A nanobody against RNA polymerase subunit Rpo5

The starting design is a 124-residue nanobody that sits across the strands and neighbouring helices of DNA-directed RNA polymerase subunit Rpo5, using all three CDRs and some framework.

The target sequence: MKVTDHILVPKHEIVPKEEVEEILKRYNIKIQQLPKIYEDDPVIQEIGAKEGDVVRVIRKSPTAGVSIAYRLVIKRII

The starting nanobody: EVQLVESGGGVVQPGGSLRLSCAASGFTDDDLSWYWYRQAAGIERELIASIAVDIFRFYADSVKGRFTISRDNSENTMYLQMNSLRAEDTGLYYCVKSDLVEIPPGRSRQILHWGQGTLVTVSS

In silico complex, binder last:
């Protein structure tokens, strides 16, 4: 059983590059306008995403339904 | 063990229709996305459609308006309805499922599970 199967933890998955292009077009935004998440974030490390990937965040609630959000993976500057 | 079994491929004439099915078992994360890829001879695999939790559907420009992806959650099955088929749609069609697995134990990773493919031939 994976830790990310807990109901309190939203699911994250890497979005294929072809889909990223469509997402940006649908929202009429540039990739730099996406909210950010750090590459060293535990959930990003878990799914194996790297700087430049876009991740889909899926939240499922028995009462609120299902929602999707997108994040751009970036490196932390240290 | 994860298994993806595609079916519904065959030989059709241009303008015809086919419905591909993908029956999946062995995964525990049905919230993650499903994909259809195709590969024609001499060409790299092409993502042609995807579906995320019945909210987001993607179609490559080459198939928009002709192909429809859908899911039946009660049967763990994904479908691709293909209408107005053309010679350039000929290829091997793969069902692909996103999943989270432990490799090694205690460390989860996202991987894609690939089916064996089902052949679609559009010829006169």
């Amino acid at each position: 059983m994976k830790v990310t199967d807990h109901i309190l933890v939203p699911k994250h998955e890497i979005v294929p590059k072809e889909e990223v292009e469509e997402i940006l077009k649908r929202y009429n935004i540039k990739i730099q306008q996406l909210p950010k998440i750090y590459e060293d974030d535990p959930v990003i490390q878990e799914i194996g995403a790297k700087e430049g990937d876009v991740v889909r965040v899926i939240r499922k609630s028995p009462t609120a339904g299902v929602s999707i959000a997108y994040r751009l993976v970036i490196k932390r500057i240290i | 063990e994860v298994q993806l079994v595609e079916s519904g491929g065959g030989v059709v004439q241009p303008g015809g229709s086919l419905r591909l099915s993908c029956a999946a078992s062995g995964f525990t994360d049905d919230d993650l996305s499903w994909y259809w890829y195709r590969q024609a001879a001499g060409i790299e695999r092409e993502l042609i459609a995807s579906i995320a939790v019945d909210i987001f559907r993607f179609y490559a420009d080459s198939v928009k308006g002709r192909f429809t992806i859908s899911r039946d959650n009660s049967e763990n099955t994904m479908y691709l309805q293909m209408n107005s088929l053309r010679a350039e749609d000929t290829g091997l069609y793969y069902c692909v499922k996103s999943d989270l697995v432990e490799i090694p134990p205690g460390r989860s990773r996202q991987i894609l599970h690939w089916g064996q493919g089902t052949l679609v031939t559009v010829s006169s």

Numbering is sequential along each chain, with no antibody scheme. Every structure and effect described here comes from a computational model, and none has been confirmed by experiment.

Target Glu13, on a strand, is surrounded by the binder's Leu32, Ser33, Ser98 and Gln110. In CDR1, Asp29 and Asp31 form salt bridges with target Lys11 and Lys60. CDR2 covers the target's hydrophobic Ile58, Val66 and Ile68 and reaches the helix bearing Glu18, Glu19 and Glu22. CDR3 lies against target Glu46 and Ile47 on another helix. Each variant is compared with its parent, the best design so far.

The first variant changes Gln110 to Asn in CDR3, and predicted affinity falls sharply. The glutamine rests against target Glu13, Ile14 and Ile47 and hydrogen bonds to the backbones of the latter two. Asparagine keeps the amide but is a methylene shorter, which may matter in this parent, though the variant has no reliable pose to show it.

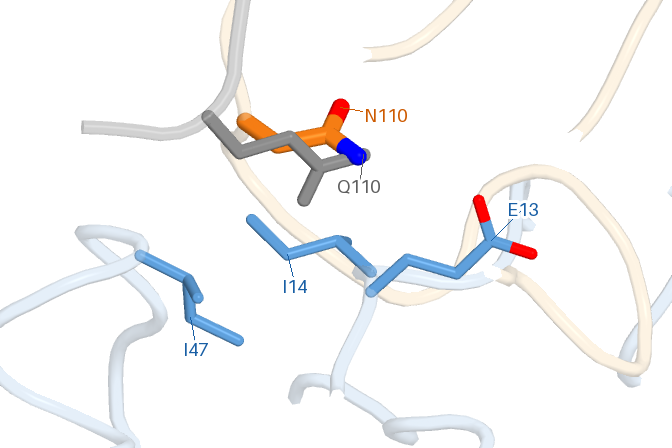
Gln110 to Asn overlaid on the parent's pose, with the old side chain gray, the new one orange and target Glu13, Ile14 and Ile47 blue. Dashes in these pictures mark polar contacts in a single prediction; some don't hold up in repeat predictions, and the text doesn't count them.

Asp54 to Gly in CDR2, with Glu102 to Tyr and Ser108 to Thr in CDR3, leaves predicted binding about the same. The first two positions have little or no contact with the target either way. Thr108 stays against target Glu46 without the serine's hydrogen bond, so that bond may be dispensable. The parent is retained.

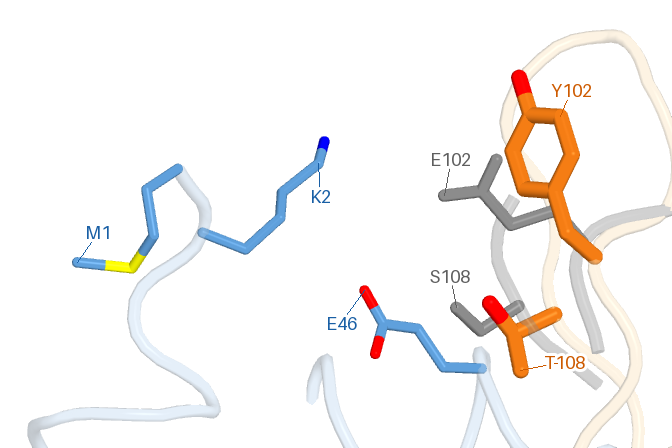
Ser108 to Thr and Glu102 to Tyr, with target Met1, Lys2 and Glu46.

With Leu100 to Asp and Gln110 to Met, both in CDR3, the nanobody is far less likely to bind, by the model. Leu100 lies against target Lys2, Thr4 and Ile47, where a carboxylate may be costly to bury, and methionine lacks the hydrogen-bonding amide of Gln110. No convincing complex forms, and either mutation could be responsible.

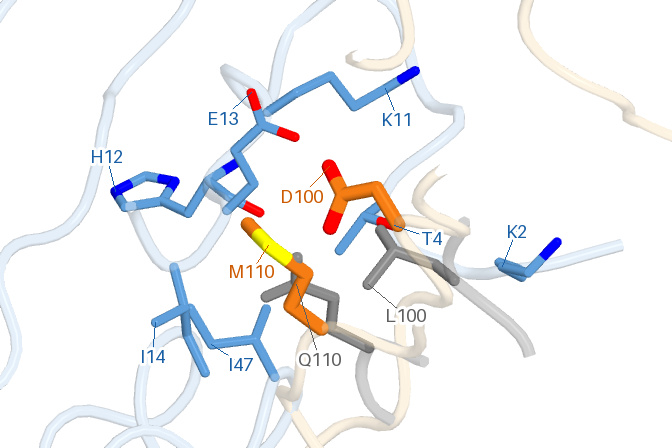
Gln110 to Met and Leu100 to Asp on the parent's pose, near target Lys2, Thr4, Glu13, Ile14 and Ile47.

Combining Leu32 to Ile in CDR1 with Glu102 to Arg and Ser108 to Asn reduces predicted binding. Ile32 still touches target Glu13, Arg102 finds no steady partner, and Asn108 meets target Glu46 without a hydrogen bond. Elsewhere, binder Lys64 loses its salt bridge to target Glu22, and binder Gln110 its packing against target Ile47, so the cost may be spread across the interface.

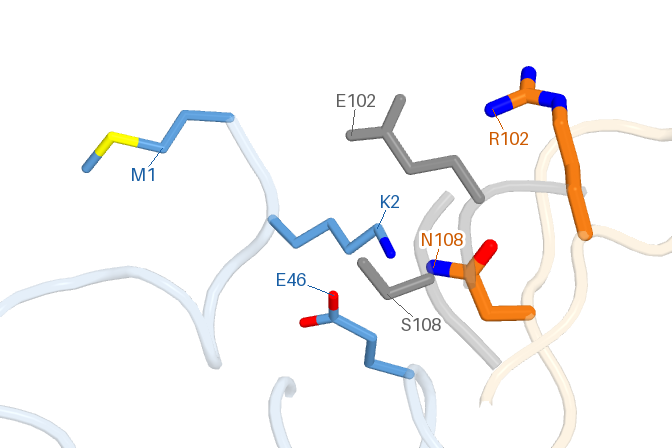
Ser108 to Asn and Glu102 to Arg, with target Met1, Lys2 and Glu46.

Ser33 to Arg in CDR1 and Val53 to Trp in CDR2 together bring a large fall in predicted affinity. Ser33 hydrogen bonds to target Glu13 and Arg56, while Val53 sits on target Ile58 and Val66. Both replacements are much bulkier, and the arginine would bring a like charge near target Arg56. Crowding is plausible, although the pose is too uncertain to read.

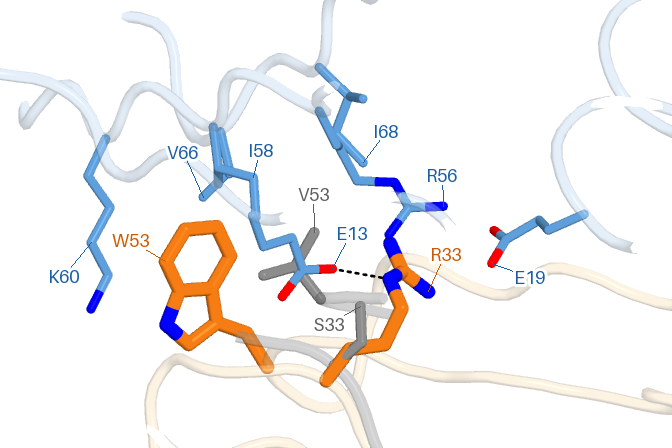
Ser33 to Arg and Val53 to Trp, with target residues including Glu13, Arg56, Ile58 and Val66.

Pairing Leu32 to Ile with Ser33 to Ala greatly reduces predicted binding. Both CDR1 positions contact target Glu13 in the parent, and the variant has no dependable placement. Alanine removes a hydroxyl while isoleucine adds a branch close to the adjacent backbone. Ile32 has now appeared in two poorer variants, but neither isolates it.

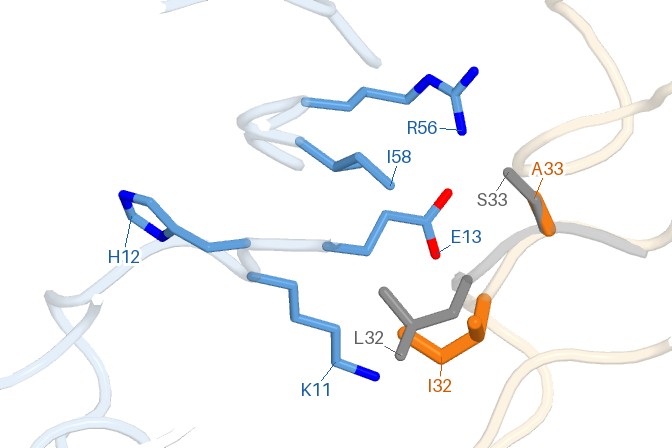
Ser33 to Ala and Leu32 to Ile, with target Lys11, His12, Glu13, Arg56 and Ile58.

A variant carrying Leu32 to Gln, Leu100 to Lys and Glu102 to Leu is much less likely to bind, by the model. Two interface leucines turn polar, and Lys100 would put a positive charge near target Lys2. These seem likelier causes than the change at binder Glu102, which only grazes the target, but there is no trustworthy pose to check.

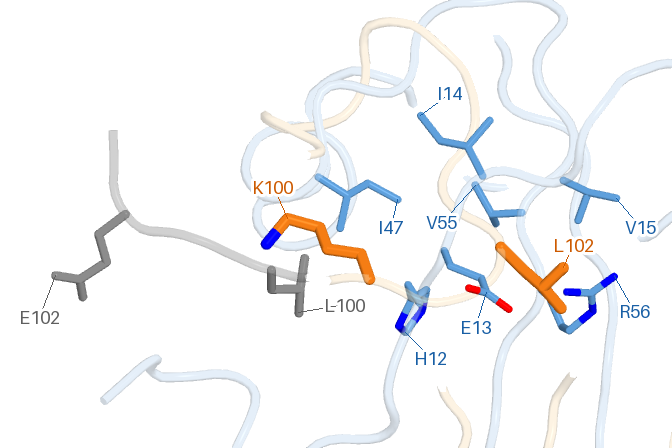
Leu100 to Lys and Glu102 to Leu on the parent's pose, with target residues including His12, Glu13, Ile14 and Ile47.

Asp31 to Ile and Tyr35 to His, both in CDR1, lower predicted affinity steeply. Isoleucine cannot keep the aspartate's salt bridge to target Lys60, and histidine offers target Pro16 a smaller, more polar ring. The model cannot place this variant with confidence, and either loss might account for that.

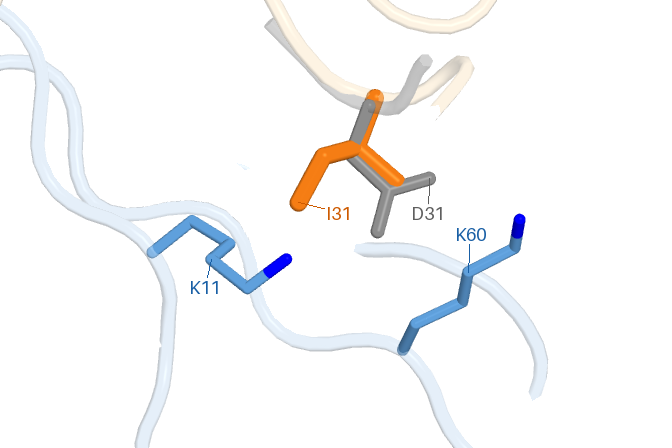
Asp31 to Ile on the parent's pose, with target Lys11 and Lys60.

With Ala52 to Val in CDR2 and Leu100 to Tyr in CDR3, predicted affinity rises. Alanine touches only target Arg56, whereas valine also reaches Ile58 and Ile68, as binder Val53 gives up its contact with target Ile58. Tyr100 trades the leucine's contacts for packing against target Lys11 and a hydrogen bond to the backbone of target His12. Binder Asp31 also gains a salt bridge to target Lys11. Fuller hydrophobic packing and the new polar contacts may both contribute, and this variant becomes the parent.

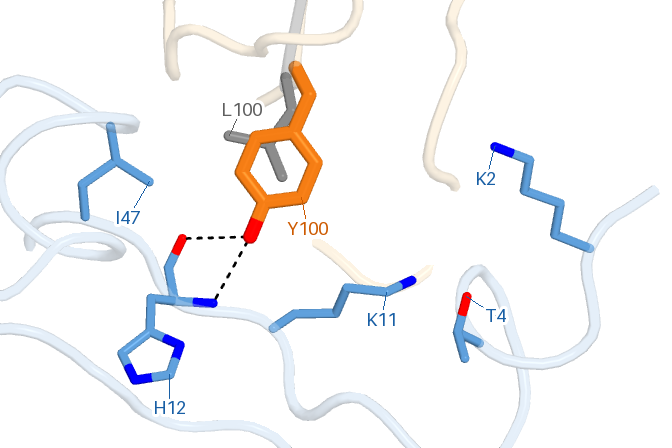
Leu100 to Tyr, with target Lys2, Thr4, Lys11, His12 and Ile47.

On this parent, Phe56 to Tyr in CDR2 reduces predicted binding. The ring keeps its contact with target Ile68, adds one with target Val66 and hydrogen bonds to that residue's backbone. These gains do not explain the result, though the cost of stripping water from a hydroxyl on a hydrophobic patch is one possibility.

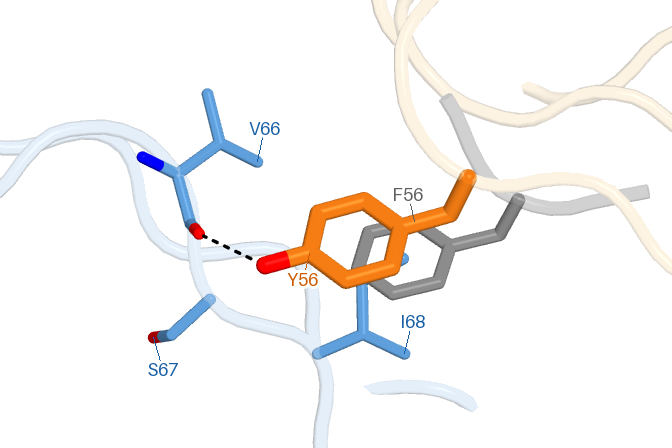
Phe56 to Tyr, with target Val66, Ser67 and Ile68.

Trp34 to Met, Val53 to Ser and Ser108 to Thr, one in each CDR, leave predicted affinity essentially level. Binder position 34 has no steady target contact either way. Ser53 keeps target Val66 but loses Lys60, while Thr108 hydrogen bonds to target Glu46 and now touches Lys2. Small gains and losses may cancel, and none of the mutations is kept.

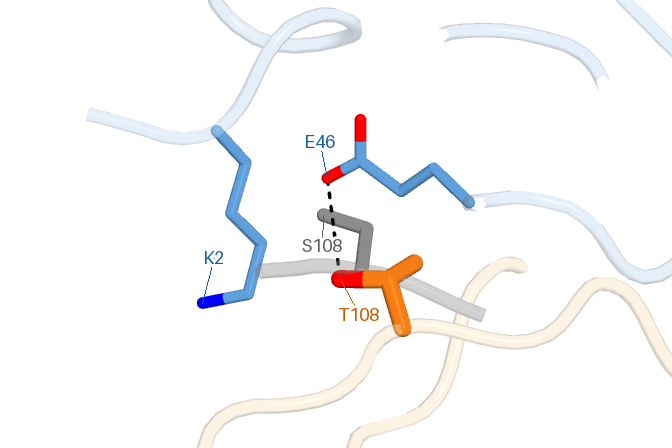
Ser108 to Thr, with target Lys2 and Glu46.

Arg57 to Gln in CDR2 and Arg109 to Val in CDR3 make the nanobody less likely to bind, by the model. Either residue at binder position 57 only brushes target Arg26. Arg109 lies against target Gly48, and the shorter valine merely skims Glu46 and Ile47. That lost packing may matter, but the two mutations are not separated.

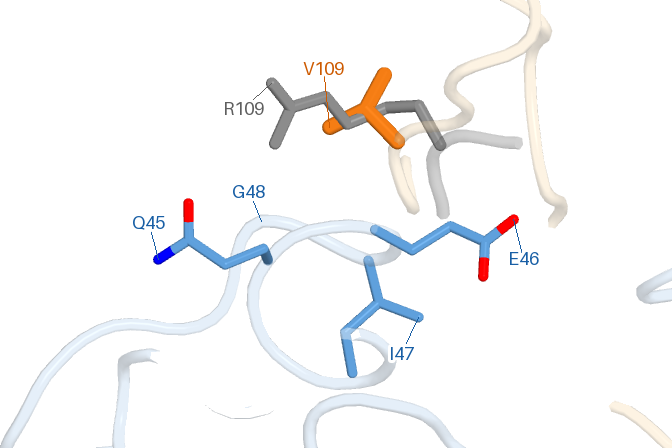
Arg109 to Val, with target Gln45, Glu46, Ile47 and Gly48.

After Phe58 to Tyr in CDR2, predicted binding is about unchanged. Both rings lie on Glu19 and Glu22 of the target helix, and the added hydroxyl finds no hydrogen bond there. The parent keeps its phenylalanine.

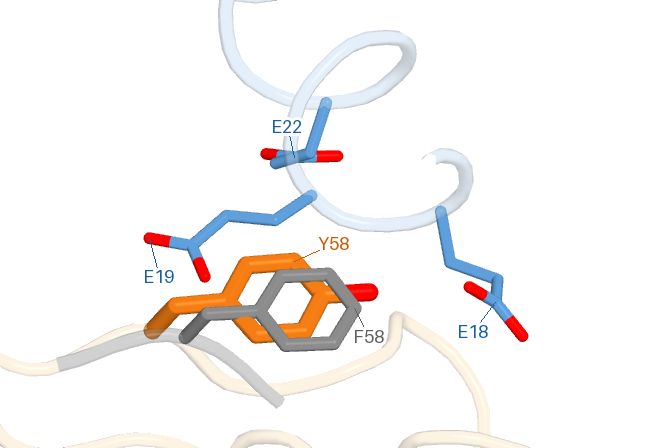
Phe58 to Tyr, with target Glu18, Glu19 and Glu22.

Ser33 to Glu with Tyr35 to Phe, both in CDR1, sends predicted affinity far down. No reliable pose remains, but glutamate would put a longer, negative side chain beside target Glu13. Phenylalanine retains the ring that meets target Pro16, so the glutamate is the more likely cause.

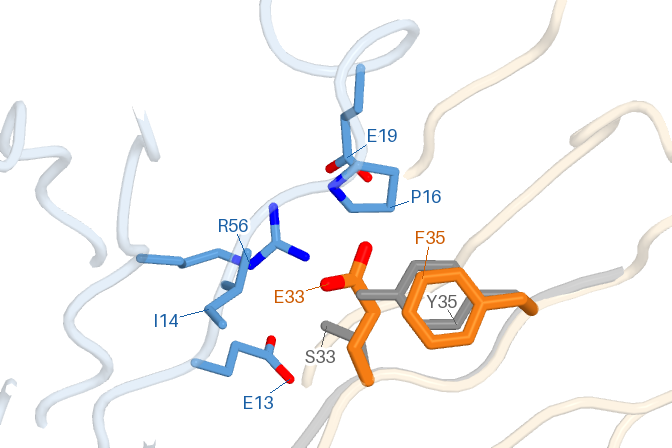
Ser33 to Glu and Tyr35 to Phe on the parent's pose, near target Glu13, Pro16, Glu19 and Arg56.

Ser33 to Ala in CDR1, with Arg57 to Thr and Phe58 to Leu in CDR2, improves predicted binding. Ala33 gives up the serine's side-chain hydrogen bonds but keeps the backbone bond to target Glu13. Thr57 makes a backbone hydrogen bond to target Arg26, and Leu58 touches that arginine as well as target Glu19 and Glu22. Removing a positive charge and a rigid ring may let CDR2 settle closer to the helix. Binder Tyr35 gains a hydrogen bond to target Glu19, although some packing on target Pro16, Val66 and Ile68 is lost. All three mutations pass into the new parent, and the Ser33 hydroxyl is evidently not essential in this setting.

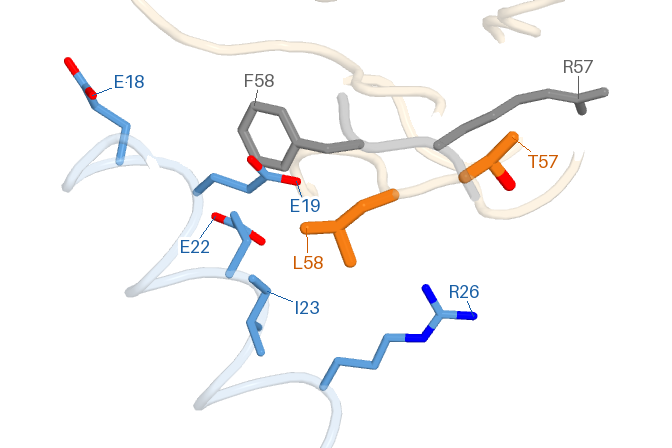
Phe58 to Leu and Arg57 to Thr, with target Glu18, Glu19, Glu22, Ile23 and Arg26.

Ala33 to Val alone causes a large drop in predicted affinity. Valine presses against target Glu13 and Arg56, the backbone hydrogen bond to Glu13 disappears, and binder Asp29 loses its packing with target Lys11. The branched side chain probably holds CDR1 off the strand, a size limit consistent with the arginine and glutamate variants.

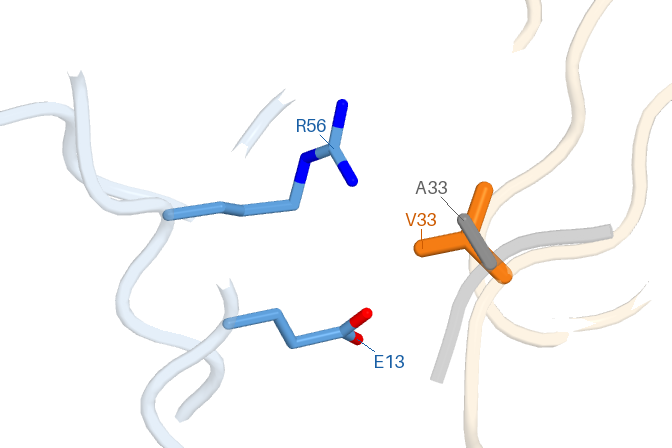
Ala33 to Val, with target Glu13 and Arg56.

Changing Arg109 to Tyr in CDR3 reduces predicted binding. In this parent the arginine runs lightly along target Gln45 through Gly48, whereas tyrosine grazes only Glu46 and Ile47. Such faint contacts explain little, but a flexible cation near target Glu46 may be preferred, which would also fit the valine variant.

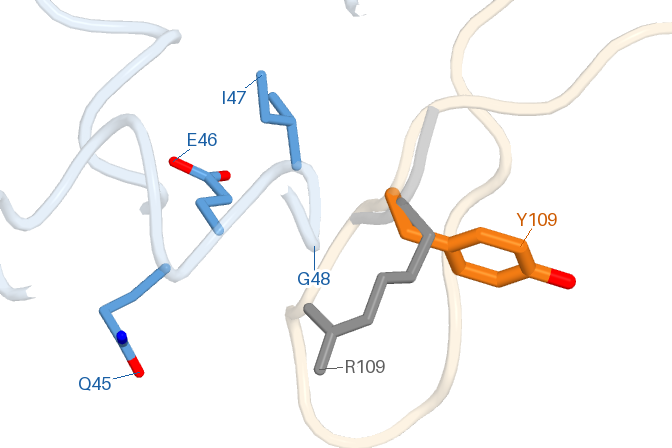
Arg109 to Tyr, with target Gln45, Glu46, Ile47 and Gly48.

Gln110 to Asn, made on the current parent, leaves the nanobody more likely to bind, by the model. Asparagine preserves the hydrogen bonds to the backbones of target Ile14 and Ile47 and still touches Glu13, while its packing shifts from Ile14 to Ile47. The mutation is kept. The same change is strongly disfavored in the starting design, so the intervening mutations, perhaps nearby Tyr100, seem to alter what fits here.

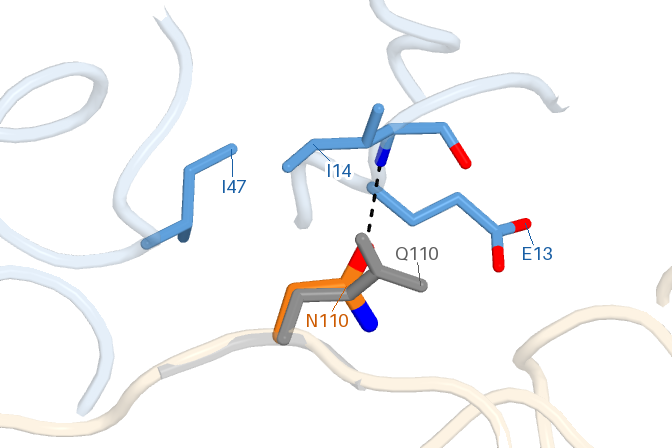
Gln110 to Asn, with target Glu13, Ile14 and Ile47.

That variant is the best design overall, with predicted binding far better than the start. It carries Ser33 to Ala, Ala52 to Val, Arg57 to Thr, Phe58 to Leu, Leu100 to Tyr and Gln110 to Asn, and its interface is modelled with confidence.

The final sequence: EVQLVESGGGVVQPGGSLRLSCAASGFTDDDLAWYWYRQAAGIERELIASIVVDIFTLYADSVKGRFTISRDNSENTMYLQMNSLRAEDTGLYYCVKSDYVEIPPGRSRNILHWGQGTLVTVSS

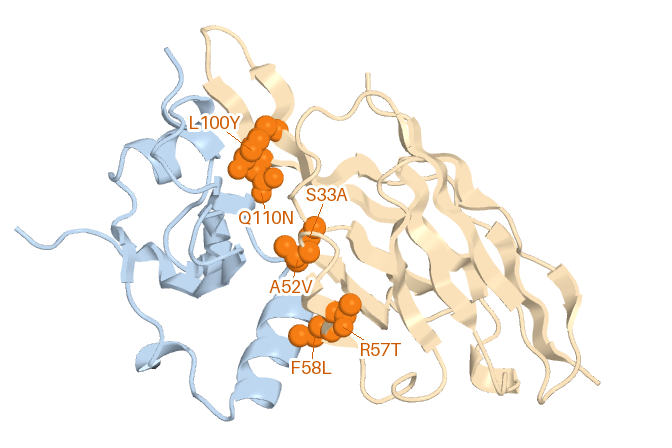
The final complex, with the target pale blue, the binder pale orange and side chains that differ from the start as orange spheres.

The predictions favor a binder that fits closely around target Glu13, with Leu32 packing against it, Ser98 hydrogen bonding to it, and a residue at position 33 small enough to allow a backbone bond. Binder Asp29 and Asp31 match target Lys11 and Lys60, while binder Tyr35 spans target Pro16 and Glu19. In CDR2, they favor hydrophobic Val52 and Phe56 over target Ile58, Val66 and Ile68, and uncharged Thr57 and Leu58 beside target Arg26. In CDR3, Tyr100 and an amide at 110 hydrogen bond to the target backbone, with Arg109 alongside target Gln45 to Gly48. Of the retained mutations, only Asn110 is tested alone, and its benefit depends on the parent.

The same predictions argue against anything larger than serine at binder position 33, tyrosine at 56 and replacement of Arg109. On the weaker evidence of combined mutations, they also disfavor a charge at 100 and the loss of Asp31, Leu32 or Tyr35. An extra hydrogen bond does not by itself raise predicted affinity, and a mutation disfavored in one parent can be worth revisiting once the interface around it has changed.